Q: The target is the oxalurate catabolism protein HpxZ from Actinoplanes.

Target sequence: MEIDRPDVIAEVGAAFEAYERALVANDVEAILGFFAPRALRYGIADQQAGIEEQAEWRLAQGGLPPGRRLKDTDIQAYGVSTAIVTTLFGYPGSDVLGRQSQTWVRLPEGWRIVHAHVSEPSA

Starting minibinder: GRRAFRKRMRKEMLAFNRFRREEGLPPDAEVQKLLKDFASSDFDTPAERERFEREFRAHQRRYERRARARR

Backbone model:
């Protein structure tokens, strides 16, 4: 198994950047398209098992606050079909950095998130 | 039943969200409440399902009129 193959890193990186753009735009259908149908997402104060629950949750939420910035984004690729993307994220006016971790797999329809976890350090 | 209703309405609400984004018409407080109610409701009875759908269609028509008036 090759690790961190440059072309795999590039593919996942492009998918992650497109996902982040959809997220910032609160483009709910585009966001959901980056998840596998059964993907489990643990949010800071919420969770969704599968994209149907995520759809209802995202429809009920407002978009993200303005000014989201990512820090220390990292991609690890294991073979040609599995990758982990991690990043810190922050907002203006706060020193608290959230943590985002995603497992991506290469499915026939493209790279998809199969698991996501978002947390903040406790106060 | 309620499972088929929920699946159909979810699709409709996603399409309505896309419409509002494309038209630059953010959800007002009444639409925000509707979206939260959908996520938290069980829709056990036909009456509950019919009431929700009537409310949704009324908001749908209202936003369609707003979009046309801006053109």
């Amino acid at each position: 198994m090759e690790i961190d193959r440059p072309d795999v890193i590039a593919e996942v990186g492009a998918a992650f950047e497109a996902y982040e753009r959809a997220l910032v735009a609160n483009d709910v259908e585009a966001i959901l398209g980056f998840f596998a149908p059964r993907a489990l997402r643990y949010g800071i104060a919420d969770q969704q098992a599968g994209i149907e629950e995520q759809a209802e949750w995202r429809l009920a939420q407002g978009g993200l606050p303005p000014g989201r910035r990512l820090k220390d984004t990292d991609i690890q690729a294991y073979g040609v079909s599995t990758a982990i993307v991690t990043t810190l994220f922050g907002y203006p006016g706060s020193d608290v950095l959230g943590r985002q971790s995603q497992t991506w797999v290469r499915l026939p329809e493209g790279w998809r998130i199969v698991h996501a976890h978002v947390s903040e350090p406790s106060a | 039943g309620r499972r088929a209703f929920r699946k159909r309405m979810r699709k409709e609400m996603l399409a309505f969200n896309r419409f509002r984004r494309e038209e630059g018409l953010p959800p007002d407080a009444e639409v925000q409440k509707l979206l939260k109610d959908f996520a938290s409701s069980d829709f056990d009875t036909p009456a509950e399902r019919e009431r929700f759908e009537r409310e949704f269609r009324a908001h749908q028509r209202r936003y369609e009129r707003r979009a046309r008036a801006r053109r």

A: The structures and effects on binding discussed here are all computed predictions, with no measurement behind them.

Q: Would the binder bind better or worse after Lys33Arg?

A: Far worse, the prediction says. Lys33, on binder helix 2, has no steady contact with the target, yet with arginine the binder has no reliable pose. The charge is unchanged, and the contacts don't explain the loss.

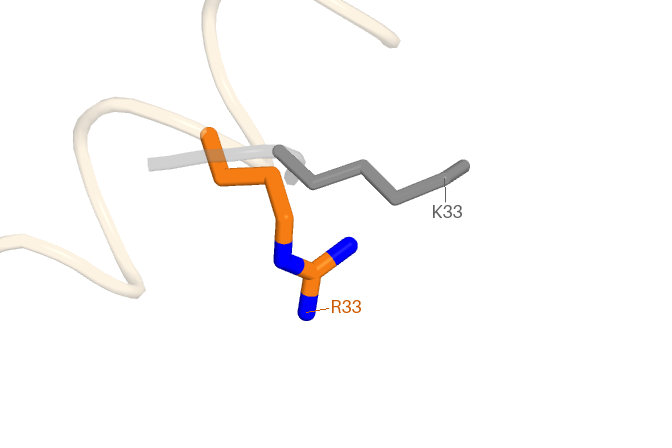
Lys33Arg is overlaid on the earlier pose, old side chain gray and new orange, with no target residue (blue in other close-ups) near enough to draw. Only one of the repeated predictions is pictured each time, with dashes for its possible hydrogen bonds; the text goes by what most predictions agree on, which may be fewer bonds.

Q: If a variant with Leu35Ala and Ser40Thr were built, would it beat the running best?

A: Most likely, yes, so both swaps carry forward. On binder helix 2, Leu35 rests against the target's Leu59, while Ala35 meets both Leu59 and Ala60. A smaller side chain may let the helix sit closer. Position 40 makes no steady contact before or after, but neither swap can be credited alone.

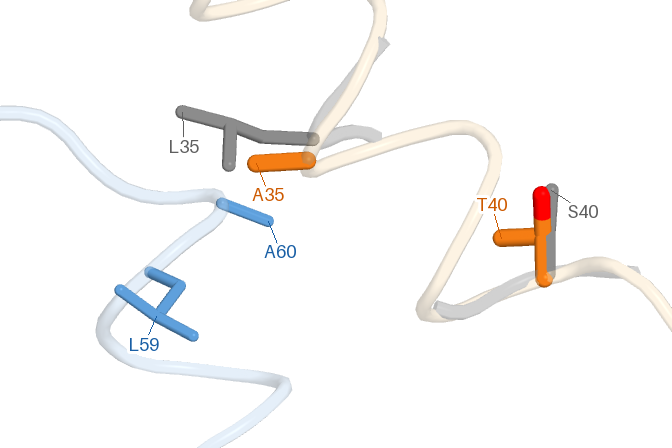
Leu35Ala and Ser40Thr are shown with target Leu59 and Ala60.

Q: Does the variant with Arg18Ala and Phe38Val improve binding?

A: No, it is a large predicted regression. On binder helix 1, Arg18 lies against the target's Glu29 and forms a salt bridge with it, while Phe38 on helix 2 leans on the target's Glu56. Alanine removes the charge, valine has less reach, and no convincing pose remains. Either loss could be responsible.

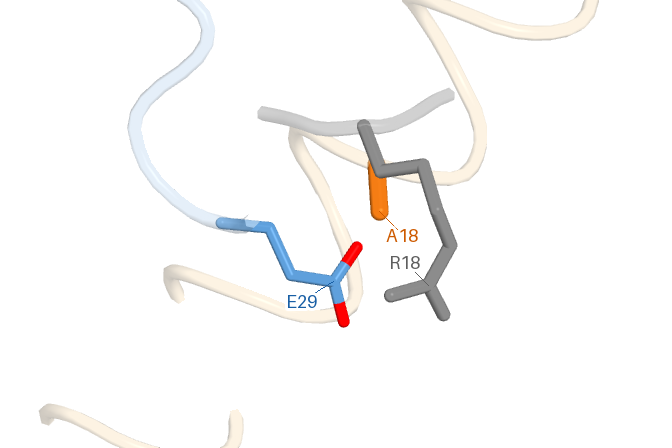
Arg18Ala is shown with target Glu29.

Q: Do Met13Phe and Arg21Phe push affinity up or down?

A: Sharply down, as modelled. On binder helix 1, Met13 only grazes the target's Leu59, whereas Arg21 makes a salt bridge to Asp27 in a target loop. Phenylalanine cannot pair with that acid, which may be why the binder finds no clear placement, though the ring at 13 could also contribute.

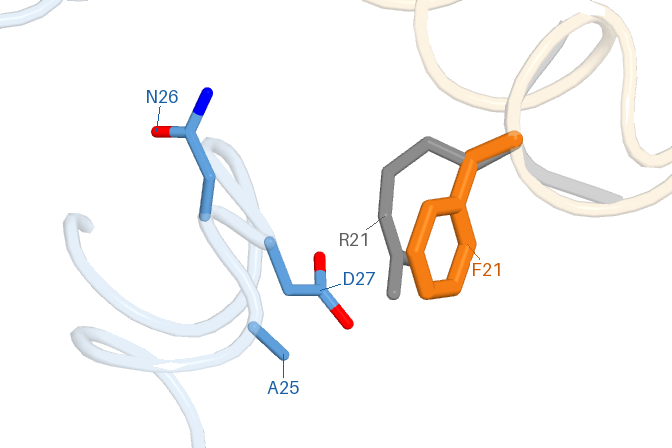
Arg21Phe is overlaid on the earlier pose beside target Ala25, Asn26 and Asp27.

Q: Relative to the running best, is the Arg21Ala variant tighter or looser?

A: It is predicted to be much looser. The bridge to target Asp27 disappears, and Ala21 merely brushes target Ala25 and Asn26. Other contacts shift: binder Asn17 gains hydrogen bonds to the target backbone at Asn26 and Val28, binder Leu14 trades target Ala55 for Val28, and binder Arg10 stops packing against target Glu56. The new contacts apparently cannot make up for those lost.

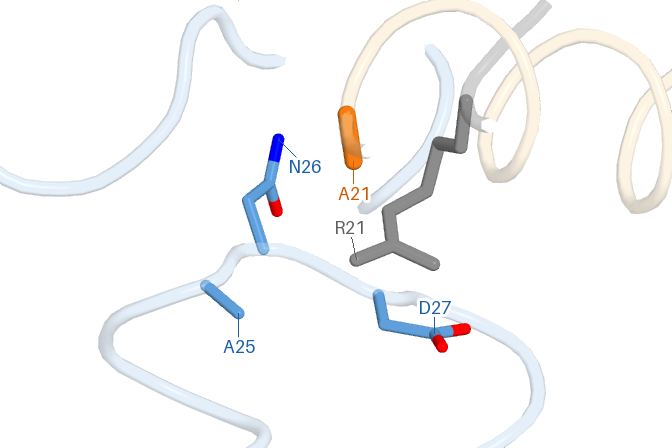
Arg21Ala is shown with target Ala25, Asn26 and Asp27.

Q: Does the binder bind better with Arg6Gly and Ala39Ile?

A: No, it is expected to bind far worse. Binder Arg6 on helix 1 forms a salt bridge with the target's Glu56, and Ala39 on helix 2 sits against the same residue. The variant has no dependable pose. Glycine drops the charge and may loosen the helix, while isoleucine may crowd a close fit.

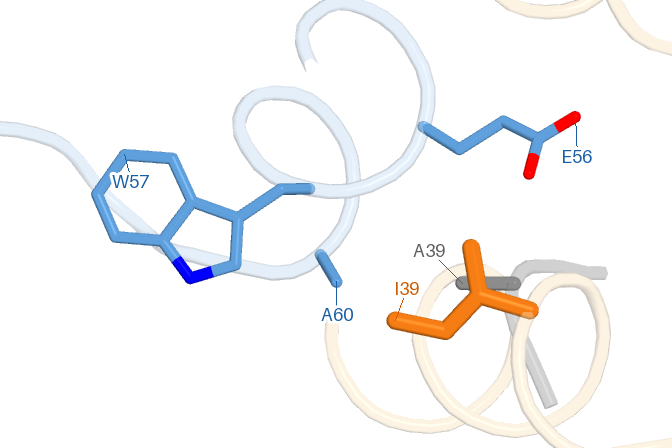
Ala39Ile is shown with target Glu56, Trp57 and Ala60.

Q: Would binding be better or worse after Met13Ile and Arg21Met?

A: Much worse, by prediction. Methionine keeps some of binder Arg21's length but has no charge to offer the target's Asp27, and the placement becomes uncertain. That suggests length is not enough, although the branched isoleucine at 13, near target Leu59, may share the blame.

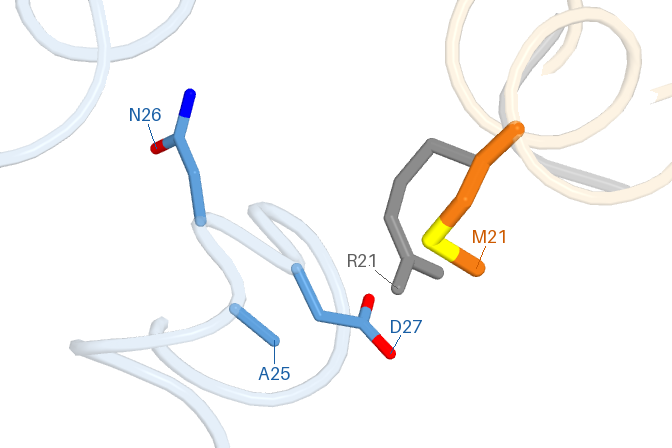
Arg21Met is overlaid on the earlier pose beside target Ala25, Asn26 and Asp27.

Q: Would a variant with Leu14Met and Arg21His beat the running best?

A: Probably not; it is predicted to fall far short. Leu14, on binder helix 1, nestles among the target's Glu29, Ala55 and Leu59. Flexible methionine may fill that spot less well, and histidine, shorter than arginine and mostly neutral, is a doubtful partner for target Asp27. No trustworthy pose emerges.

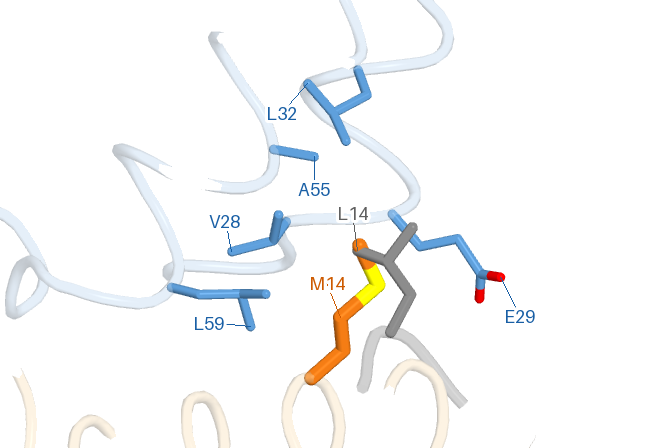
Leu14Met is shown with target Val28, Glu29, Leu32, Ala55 and Leu59.

Q: Is the variant with Arg6His and Met13Tyr an improvement?

A: No, computed binding regresses badly. Histidine probably cannot keep binder Arg6's salt bridge to target Glu56, and tyrosine puts a bulky ring where methionine just skims target Leu59. The binder has no settled position, and the two effects cannot be separated.

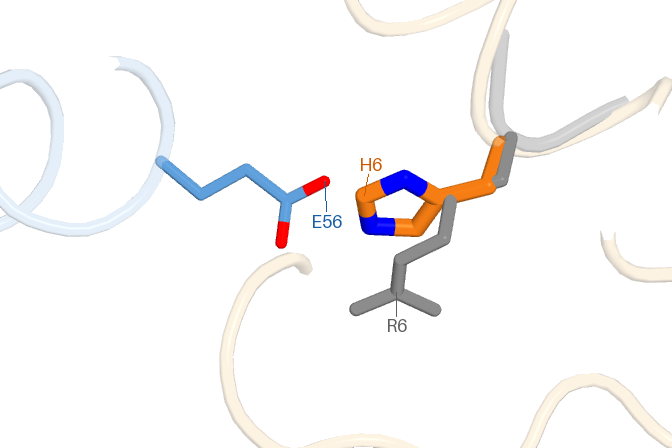
Arg6His is overlaid on the earlier pose beside target Glu56.

Q: Which way do Leu14His and Arg21Ile move affinity?

A: Far down, in the prediction. Histidine brings a polar ring to binder Leu14's largely nonpolar contact with target Ala55 and Leu59, and isoleucine cannot form a salt bridge with target Asp27. Either could explain why no reliable complex emerges.

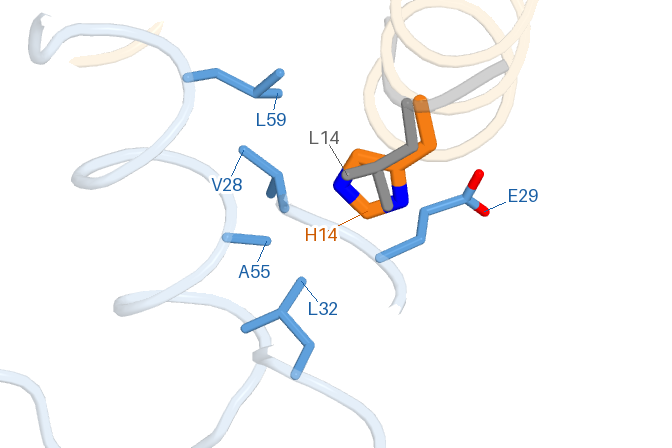
Leu14His is overlaid on the earlier pose near target Glu29, Ala55 and Leu59.

Q: Is the variant with Arg6Asn and Arg10Gly tighter or looser than the running best?

A: Far looser, as computed. Arg10, on binder helix 1, lies across the target's Glu52, Ala55 and Glu56 and forms salt bridges with both glutamates. Replacing it along with Arg6 strips two positive charges from opposite this acidic patch, plausibly leaving the binder without an anchor. No clear pose survives.

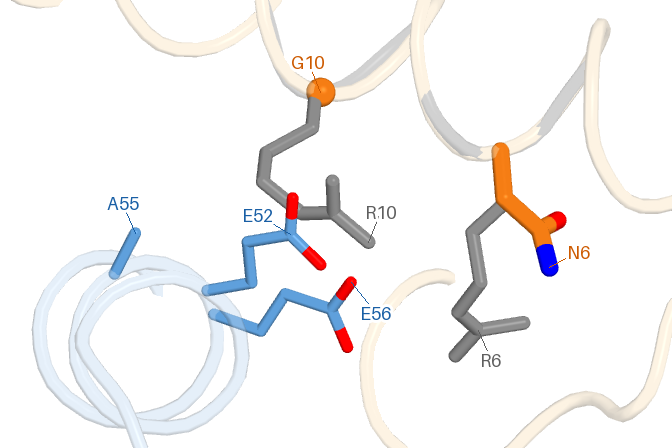
Arg6Asn and Arg10Gly are overlaid on the earlier pose beside target Glu52, Ala55 and Glu56.

Q: Does the binder do better with Leu14Ile?

A: No, predicted binding is far worse. Binder Leu14 reaches target Glu29, Ala55 and Leu59, but Ile14 keeps only Glu29. Binder Asn17 also moves from target Leu59 to Val28. Isoleucine is just as large and greasy as leucine but branches nearer the backbone, so shape seems to matter here.

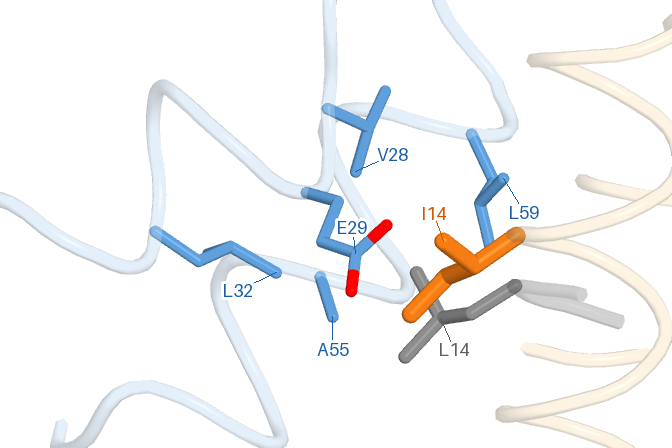
Leu14Ile is shown with target Val28, Glu29, Leu32, Ala55 and Leu59.

Q: Would it bind better or worse after Arg10Asn?

A: Much worse, according to the model. Asparagine is short and neutral, so it cannot reproduce the salt bridges to target Glu52 and Glu56. The pose becomes uncertain even with binder Arg6 still present, suggesting that Arg10 matters in its own right.

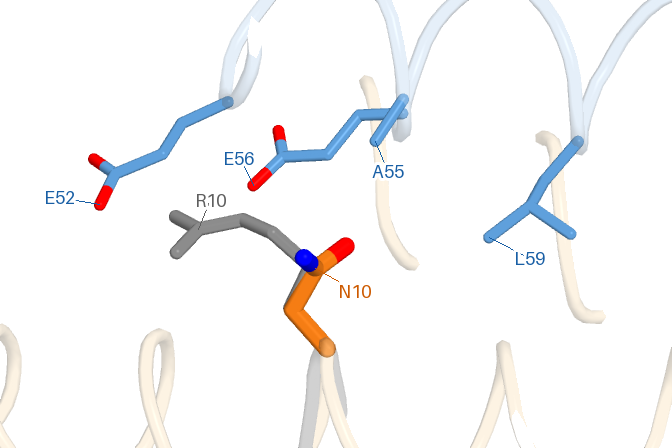
Arg10Asn is overlaid on the earlier pose beside target Glu52, Ala55, Glu56 and Leu59.

Q: Suppose Arg10Tyr and Met13Arg were combined. Would that beat the running best?

A: Probably not; it is expected to trail by a wide margin. Tyrosine removes the charge facing target Glu52 and Glu56, while arginine adds one a helical turn away, near target Leu59. The binder finds no definite placement, hinting that a charge's location counts, and not just the total.

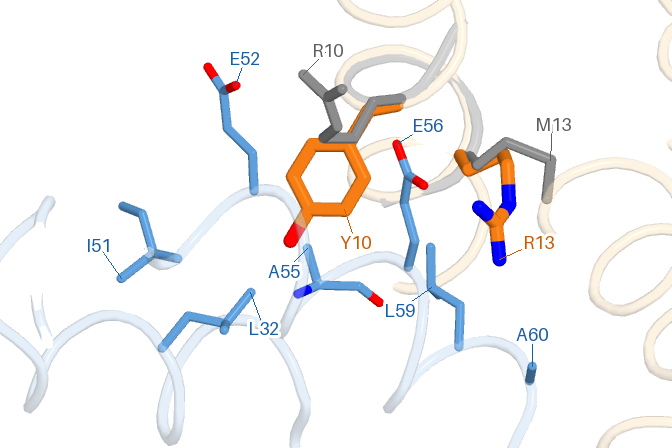
Arg10Tyr and Met13Arg are overlaid on the earlier pose near target Glu52, Ala55, Glu56 and Leu59.

Q: Does the Arg20Met variant represent an improvement?

A: Yes, a predicted improvement, and it becomes the running best. Position 20, on binder helix 1, has no steady target contact with either side chain, so the contacts don't account for the gain.

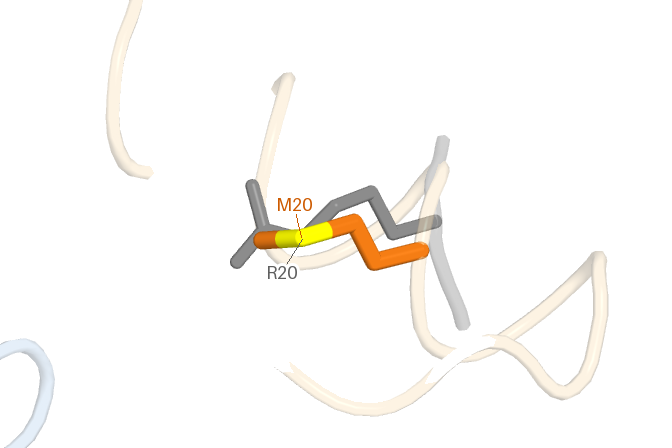
Arg20Met is shown with no target residue near enough to draw.

Q: Does Glu55Ala in the binder push affinity up or down?

A: Neither, it seems; predicted affinity is about the same. This position on binder helix 3 engages the target neither before nor after, which fits the lack of change. The swap is not kept.

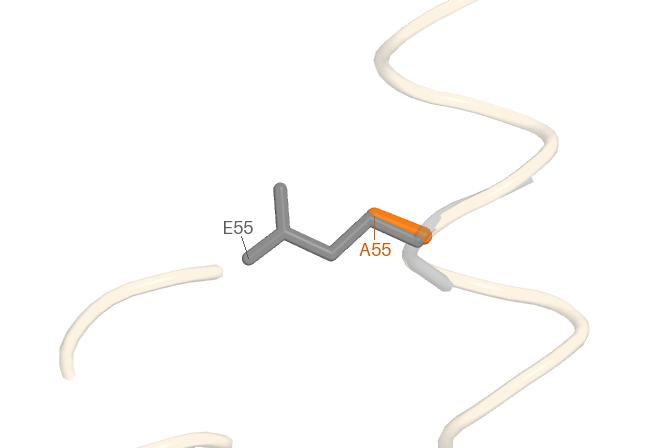
The binder's Glu55Ala is shown with no target residue close enough to include.

Q: With Gln32Tyr and Phe43Leu, is the binder tighter or looser than the running best?

A: Tighter, as modelled, and both swaps are kept. On binder helix 2, Gln32 only brushes target Ala60 and Gly62, whereas Tyr32 lies against Ala60, Gln61 and Gly62. Its flat ring may suit this spot, where a target helix gives way to a loop. Position 43, in a binder loop, makes no steady contact either way, though its swap may still contribute.

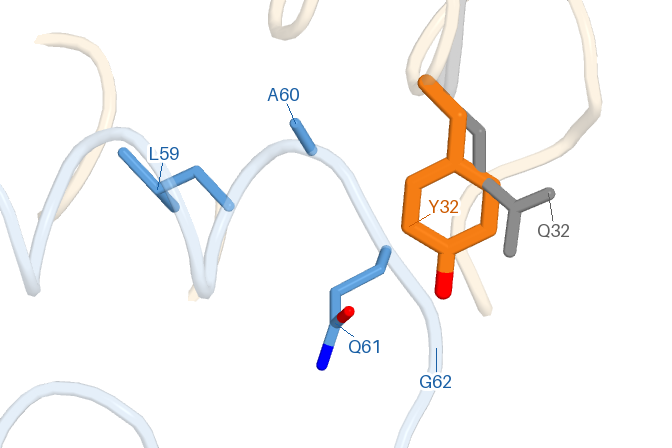
Gln32Tyr is shown with target Leu59, Ala60, Gln61 and Gly62.

Q: Does the binder bind better with Ala35His?

A: No, the prediction is far worse. Binder Ala35 fits against target Leu59 and Ala60, and with histidine no credible pose remains. The ring is probably too large or too polar, consistent with the earlier gain when alanine replaces leucine alongside Ser40Thr.

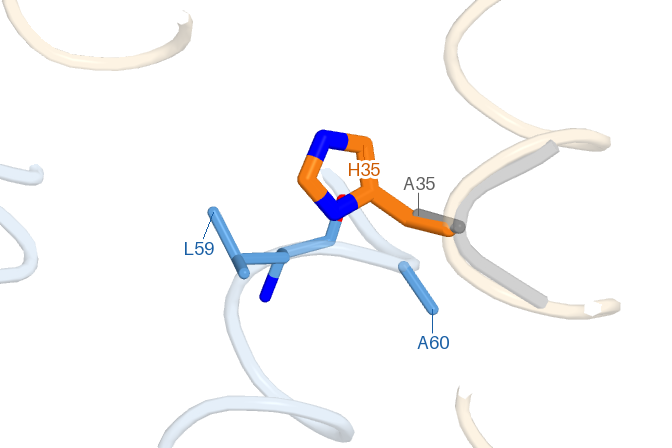
Ala35His is overlaid on the earlier pose beside target Leu59 and Ala60.

Q: Which design is best overall?

A: The one carrying Arg20Met, Gln32Tyr, Leu35Ala, Ser40Thr and Phe43Leu. It is predicted to bind far better than the start, with a confidently modelled interface.

Final sequence: GRRAFRKRMRKEMLAFNRFMREEGLPPDAEVYKLAKDFATSDLDTPAERERFEREFRAHQRRYERRARARR

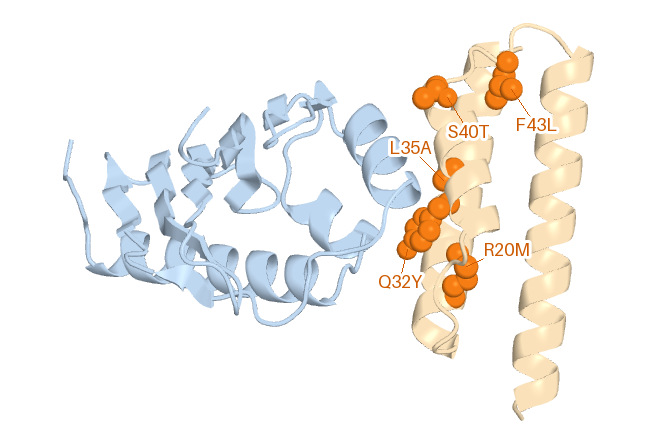
The final complex shows the target in pale blue and the binder in pale orange, with side chains that differ from the start as orange spheres.

Q: What does this target want from a binder?

A: The predictions favor arginines along binder helix 1 facing the target's acids: Arg6 to Glu56, Arg10 to Glu52 and Glu56, Arg18 to Glu29, and Arg21 to Asp27. Single swaps support Arg10 and Arg21, while the evidence for Arg6 and Arg18 comes from paired swaps. Between them, binder Leu14 supplies a well-shaped nonpolar contact with target Ala55 and Leu59, and binder Asn17 also rests on Leu59.

On binder helix 2, the favored arrangement has a small Ala35 against target Leu59 and Ala60, and an aromatic Tyr32 over target Ala60 to Gly62, though each arrives with a second swap. Binder Lys36 meets target Ala60, and binder Phe38 and Ala39 sit against target Glu56. Away from the contacts, methionine is preferred to arginine at binder position 20.

The predictions argue against neutralizing the interface arginines, putting isoleucine at 14 or adding bulk at 35. Even a conservative swap, such as Leu14Ile or Lys33Arg, can carry a large predicted cost.